User: The target is bacterial small ribosomal subunit protein bS16: MVRIRLRRVGKKGQPTYRIVVVDSRNPRDGAYLDTVGFYNPRTDPPFIQVDGEKAKAWLQRGAQPSPAVAHILRKLGIGETGNRHEGPH

The starting nanobody, numbered sequentially along its chain, is: QVQLVESGGGLVQAGGSLRLSCAASGSSFIIYAMGWYRQAPGKERELVAAIRRDGSTKYADSVKGRFTISRDNAKNTVYLQMNSLKPEDTAVYYCNFGVLRISGDDVRDYDYWGKGTPVTVSS

This is the structural model for those sequences.
Amino acid sequence: MVRIRLRRVGKKGQPTYRIVVVDSRNPRDGAYLDTVGFYNPRTDPPFIQVDGEKAKAWLQRGAQPSPAVAHILRKLGIGETGNRHEGPH
Amino acid sequence: QVQLVESGGGLVQAGGSLRLSCAASGSSFIIYAMGWYRQAPGKERELVAAIRRDGSTKYADSVKGRFTISRDNAKNTVYLQMNSLKPEDTAVYYCNFGVLRISGDDVRDYDYWGKGTPVTVSS
Repeated sequence: MVRIRLRRVGKKGQPTYRIVVVDSRNPRDGAYLDTVGFYNPRTDPPFIQVDGEKAKAWLQRGAQPSPAVAHILRKLGIGETGNRHEGPH
Repeated sequence: QVQLVESGGGLVQAGGSLRLSCAASGSSFIIYAMGWYRQAPGKERELVAAIRRDGSTKYADSVKGRFTISRDNAKNTVYLQMNSLKPEDTAVYYCNFGVLRISGDDVRDYDYWGKGTPVTVSS
């Protein structure tokens, strides 16, 4: 099963995150199949970059996003949207 | 916490133009969408225009071709260029920002609204 999830990286006490694609069937995890994004909460404003085309391709291949990743992708309008928001509300 | 400050409203004659701006102050949130709503006396608040982080836009049918939403991400500011104004555009205009807070696996939404800037279009 292929999943898309946040992976915490960065120095101790200075978390940053990657949005990664992993194969849950591989018991030697530590390696991931792909990276589709990066998030740094420590900048002002916080920095986020998501490769929308890459994320869409993995979703079309049946990759399962975690609840957090699904939430982020929906709000950023990436992939098949679950909600059509006309504005933030 | 995010504070929104609108400017650019006022009185204008029909056929004229105004440019609204709304700047966010504060920090620590990802802004995923910005928008403008309006409310005329005795009417419900309605969406005028929205712009998402990817640059996609949406407009109310009544303003298409006359209004243009744009943004400056470096300044956390959204703009509404209003051309060919009509008396029917008279309303209080509100900016609205949608923000995400991401902490580990916790993702939360917040909405922020400005206090509104009045626009009056006289015939």

Model: Every structure and every effect on binding here is a computer prediction, with nothing measured.

User: What does Y32R+G104H do to the nanobody?

Model: It gives a predicted loss, so the starting design remains the baseline. A CDR1 aromatic becomes positively charged, and a flexible CDR3 glycine acquires a ring. Neither design is placed reliably on the target, so contacts cannot explain the result.

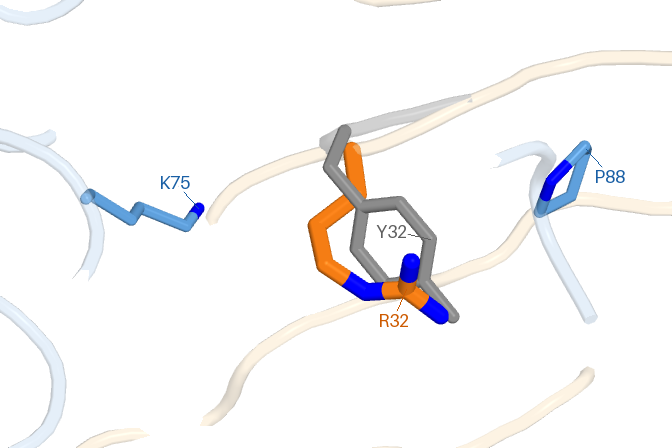
Y32R near target K75 and P88, with the old binder overlaid on the new pose, the old side chain gray, the new one orange and target residues blue. These views use one predicted model apiece and draw its polar contacts as dashes; the discussion ignores those that don't recur across predictions.

User: What about M34V+D109Q?

Model: This is also a predicted loss. The mutations shorten a hydrophobic CDR1 side chain and remove a negative charge from CDR3, but the pose is too uncertain to say why that hurts.

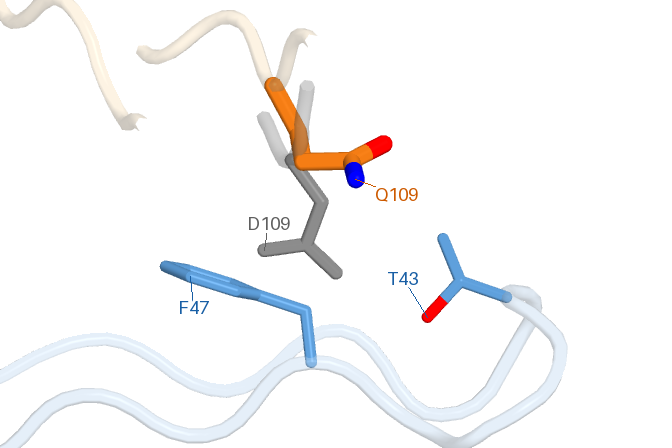
D109Q with target T43 and F47, the old binder overlaid on the new pose.

User: And N96S?

Model: Predicted binding is about unchanged, and the baseline stays. An amide at the base of CDR3 becomes a smaller hydroxyl side chain without settling the pose.

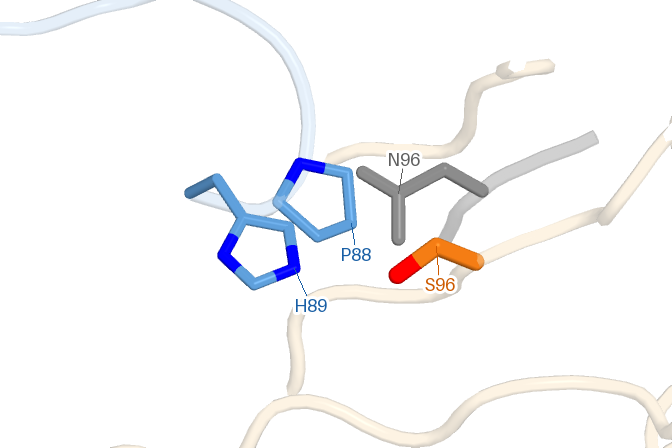
N96S with target P88 and H89.

User: How does A33Q+G104S fare?

Model: The prediction is roughly level, so neither mutation is kept. Small residues in CDR1 and CDR3 become larger and polar, and the placement remains doubtful.

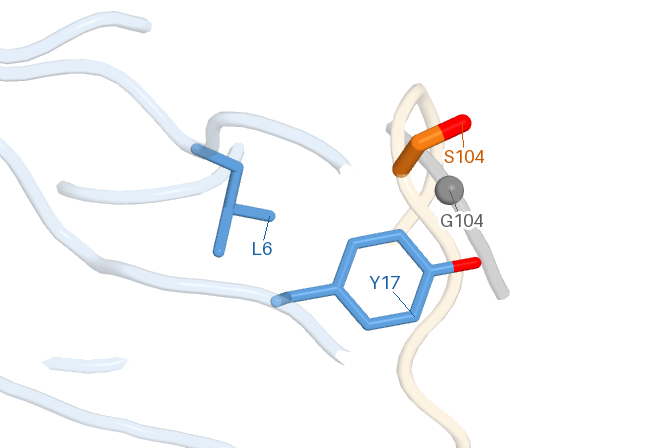
G104S with target L6 and Y17.

User: What happens with R53K?

Model: A predicted loss follows. Lysine keeps this CDR2 position positive while giving up arginine's flat guanidinium group, though there are no dependable contacts to compare.

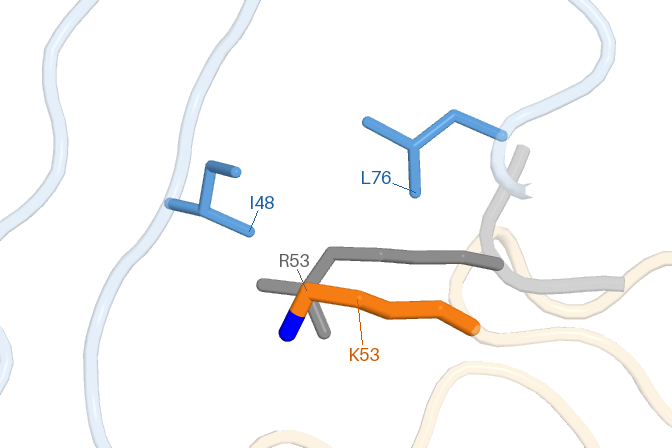
R53K with target I48 and L76.

User: And I30T+Y32R?

Model: That variant brings a predicted loss. It replaces two largely hydrophobic CDR1 residues with a polar one and a charged one, and the pose stays unresolved. Both variants containing Y32R do worse, but neither isolates it.

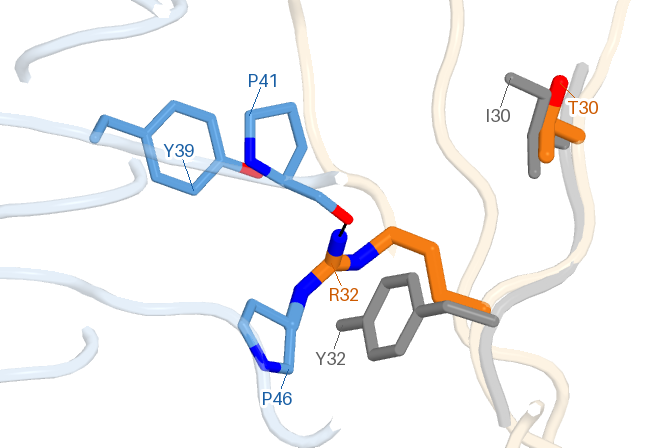
I30T+Y32R with target Y39, P41 and P46, the old binder overlaid on the new pose.

User: What does G35E+S103E do?

Model: It shows a predicted loss against the starting design. CDR1 and CDR3 each take on a negative charge, but without a trustworthy pose the cause is unclear.

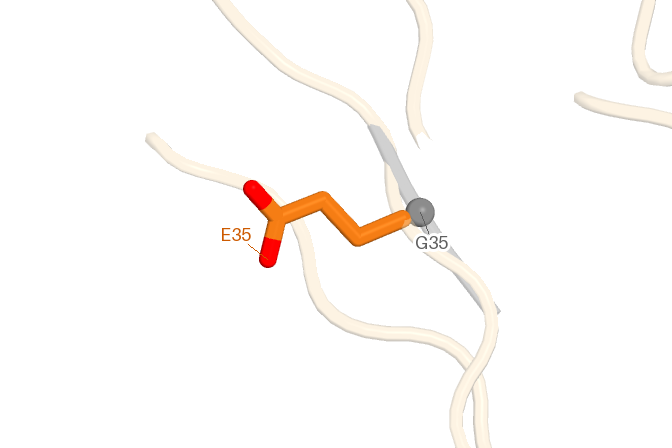
G35E, with the old binder overlaid on the new pose and no target residue close enough to draw.

User: How about R53Y+G98R?

Model: This is a predicted gain and becomes the baseline. Where the placement was uncertain, there are now definable contacts: Y53 in CDR2 rests against target L76, and R98 in CDR3 lies along target G87 and P88. An aromatic ring plausibly suits leucine better than charged arginine or lysine does, although either mutation could be responsible.

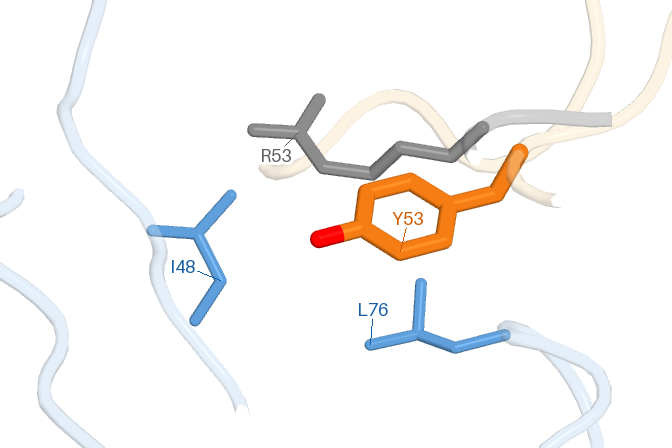
R53Y with target I48 and L76.

User: What does R52N do on that baseline?

Model: It makes little predicted difference and is not kept. R52 in CDR2 hydrogen-bonds to the backbone of target H85, whereas the shorter asparagine only grazes target R84 and H85. Elsewhere, binder Y37 gains a hydrogen bond to the backbone of target P88, and binder N96 meets that proline, while binder R98 comes near the like charge of target K75. These shifts may cancel out.

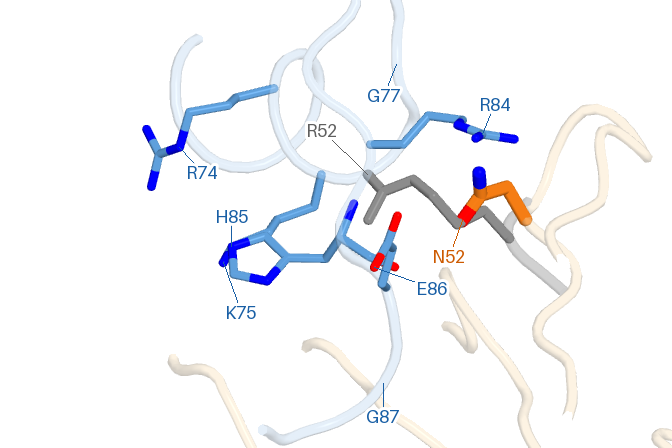
R52N with target residues including K75, R84 and H85.

User: And F29V+I102W?

Model: The predicted loss is large, and the baseline stands. Beforehand, F29 in CDR1 contacts target P46 and hydrogen-bonds through its backbone to target Y39, while I102 in CDR3 nestles among target L6, Y17, Y39 and I72. Afterward, the nanobody has no reliable placement. Tryptophan may overfill that hydrophobic patch, or valine may be too short to replace the ring.

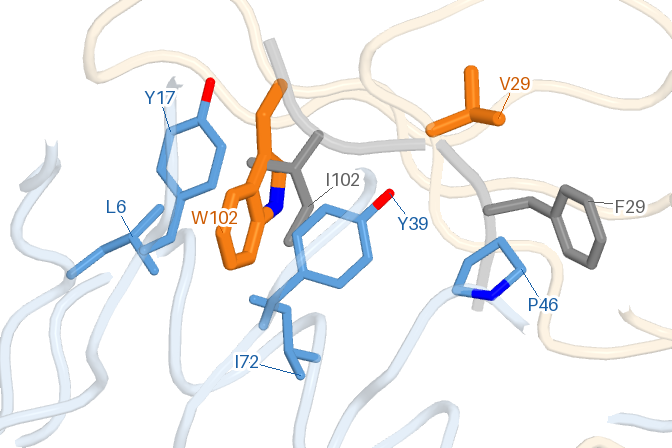
F29V+I102W with target L6, Y17, Y39, P46 and I72.

User: What about S28N?

Model: This single mutation yields a large predicted gain and is carried forward. S28 in CDR1 makes a backbone-to-backbone hydrogen bond with target P41. Asparagine preserves it, packs against that proline and adds a hydrogen bond to target Y39. The longer polar side chain seems to reach a surface that serine cannot.

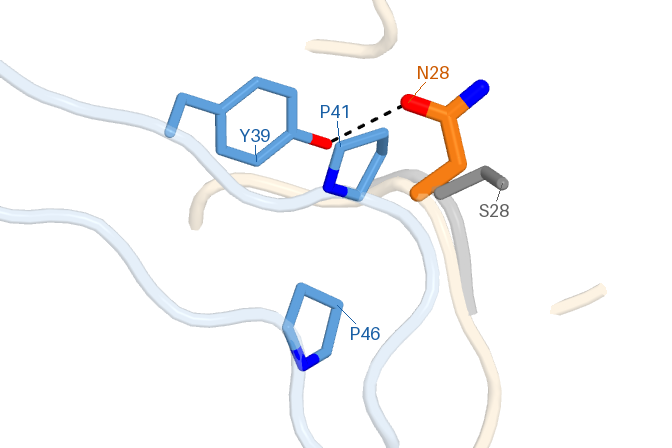
S28N with target Y39, P41 and P46.

User: How does A33Q+D109E compare?

Model: It becomes the baseline with a predicted gain. In CDR3, E109 retains aspartate's hydrogen bond to target H71 and salt bridge to target K75, and now packs against both. In CDR1, A33 brushes target P88, while Q33 has no consistent contact. Binder I102 also picks up packing against target I72, while binder Y37 and L100 lose theirs against target P88 and H71, respectively. Glutamate's extra methylene may improve the fit, but its effect is not separated from that of A33Q.

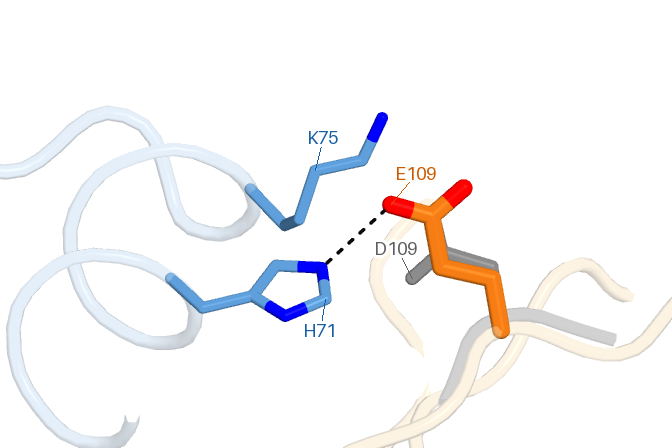
D109E with target H71 and K75.

User: And F29Y+T57I?

Model: The pair gives a predicted gain, and both mutations join the baseline. Y29 keeps phenylalanine's contact with target P46 and its backbone hydrogen bond to target Y39. Position 57 in CDR2 has no lasting target contact with either side chain. Binder R98 regains packing against target P88, but the contacts at the mutated positions do not explain the improvement.

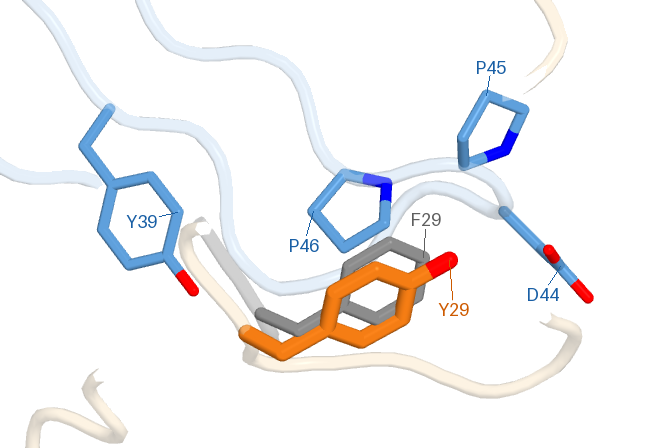
F29Y with target Y39, D44, P45 and P46.

User: What happens with I31T?

Model: Predicted binding hardly moves, so I31 stays. Either side chain at this CDR1 position only skims target L76, which suggests that its hydrophobicity matters little. Binder N28 loses its hydrogen bond to target Y39, and binder G104 its backbone hydrogen bond to target Y17. The bond to Y39 may therefore be only part of asparagine's advantage at position 28.

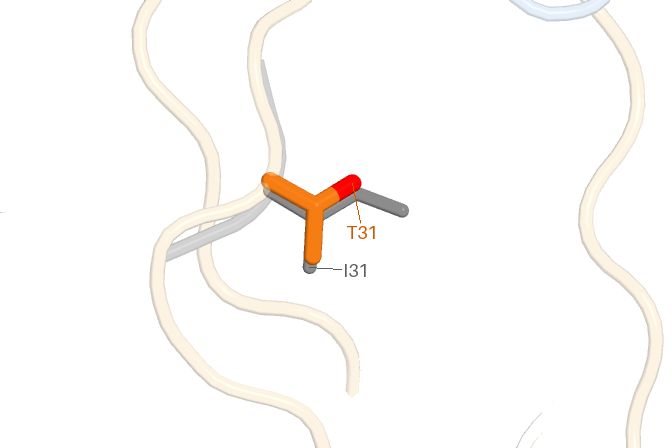
I31T, with no target residue near enough to show.

User: What about I31T+R52N?

Model: Together they are about neutral in the prediction, and the baseline holds. T31 still just reaches target L76, while N52 trades arginine's hydrogen bond and packing at target H85 for a glancing touch. The hydrogen bonds from binder N28 to target Y39 and binder G104 to target Y17 disappear again, as does N28's packing against target P41. The contacts do not explain why this costs so little, and they leave the reason for the S28N gain uncertain.

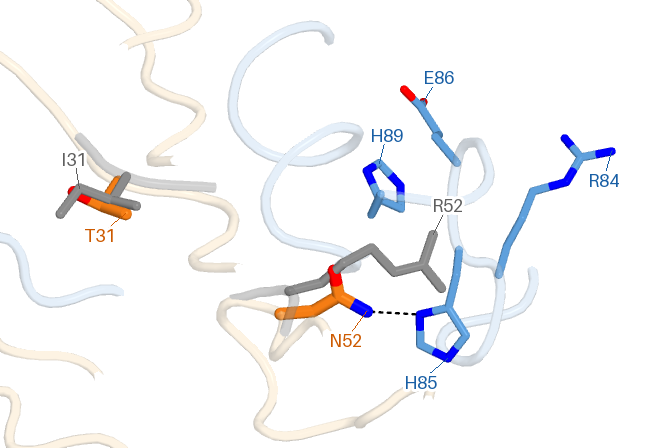
I31T+R52N with target R84, H85, E86 and H89.

User: And N28T+I102L?

Model: The result is a large predicted loss. T28 has a backbone hydrogen bond to target Y39 but lacks asparagine's contacts with target P41. L102 still meets target Y17, Y39 and I72, but no longer L6. Binder G26 and V107 lose their backbone hydrogen bonds to target D44 and H71, respectively, and binder Y29 comes off target P46. Altered side-chain branching may unseat both loops, though neither mutation can be blamed alone.

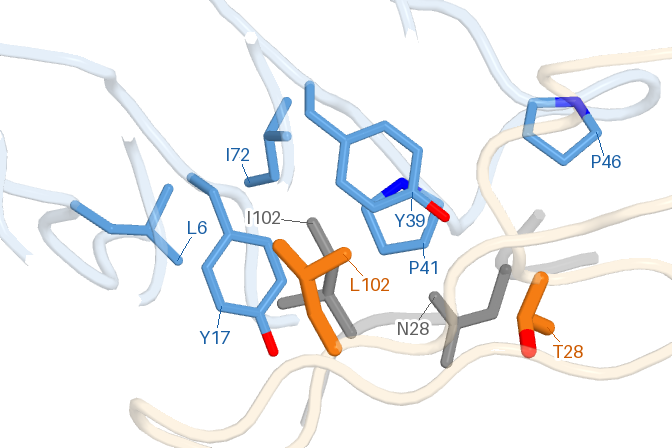
N28T+I102L with target L6, Y17, Y39, P41, P46 and I72.

User: Which design comes out best overall?

Model: The one carrying S28N+F29Y+A33Q+R53Y+T57I+G98R+D109E, which has a large predicted gain over the start and a confidently modelled interface. Its sequence is: QVQLVESGGGLVQAGGSLRLSCAASGSNYIIYQMGWYRQAPGKERELVAAIRYDGSIKYADSVKGRFTISRDNAKNTVYLQMNSLKPEDTAVYYCNFRVLRISGDDVREYDYWGKGTPVTVSS

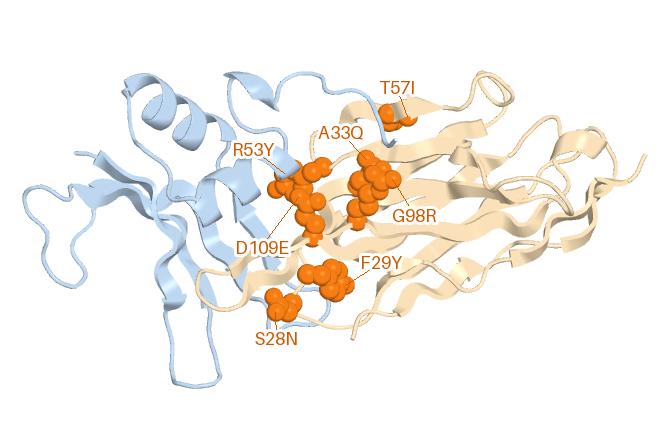
The final complex, with the target pale blue, the binder pale orange and side chains that differ from the start as orange spheres.

User: What does this target want from a binder?

Model: The predictions favor a CDR1 that follows the target from Y39 to I48. Asparagine at binder position 28, beside target Y39 and P41, has the clearest support. Next to it, an aromatic at 29 covers target P46, and binder I30 lies against target Y39 and I48.

In CDR3, they favor aliphatic side chains around target I72: isoleucine at 102, which also meets target L6, Y17 and Y39, along with binder L100 and V107. Glutamate at 109 complements target H71 and K75. Binder Y53 on target L76 and binder R98 on target P88 extend the interface, though these, like E109, are supported only by paired mutations.

Binder positions 31 and 52 tolerate the smaller polar residues tried. The predictions argue against lysine at 53 and against the pairs that put arginine at 32 or glutamate at 35 and 103, all judged from uncertain poses. They argue most strongly against the pairs that replace I102 with tryptophan or leucine while putting a short, branched side chain at 28 or 29.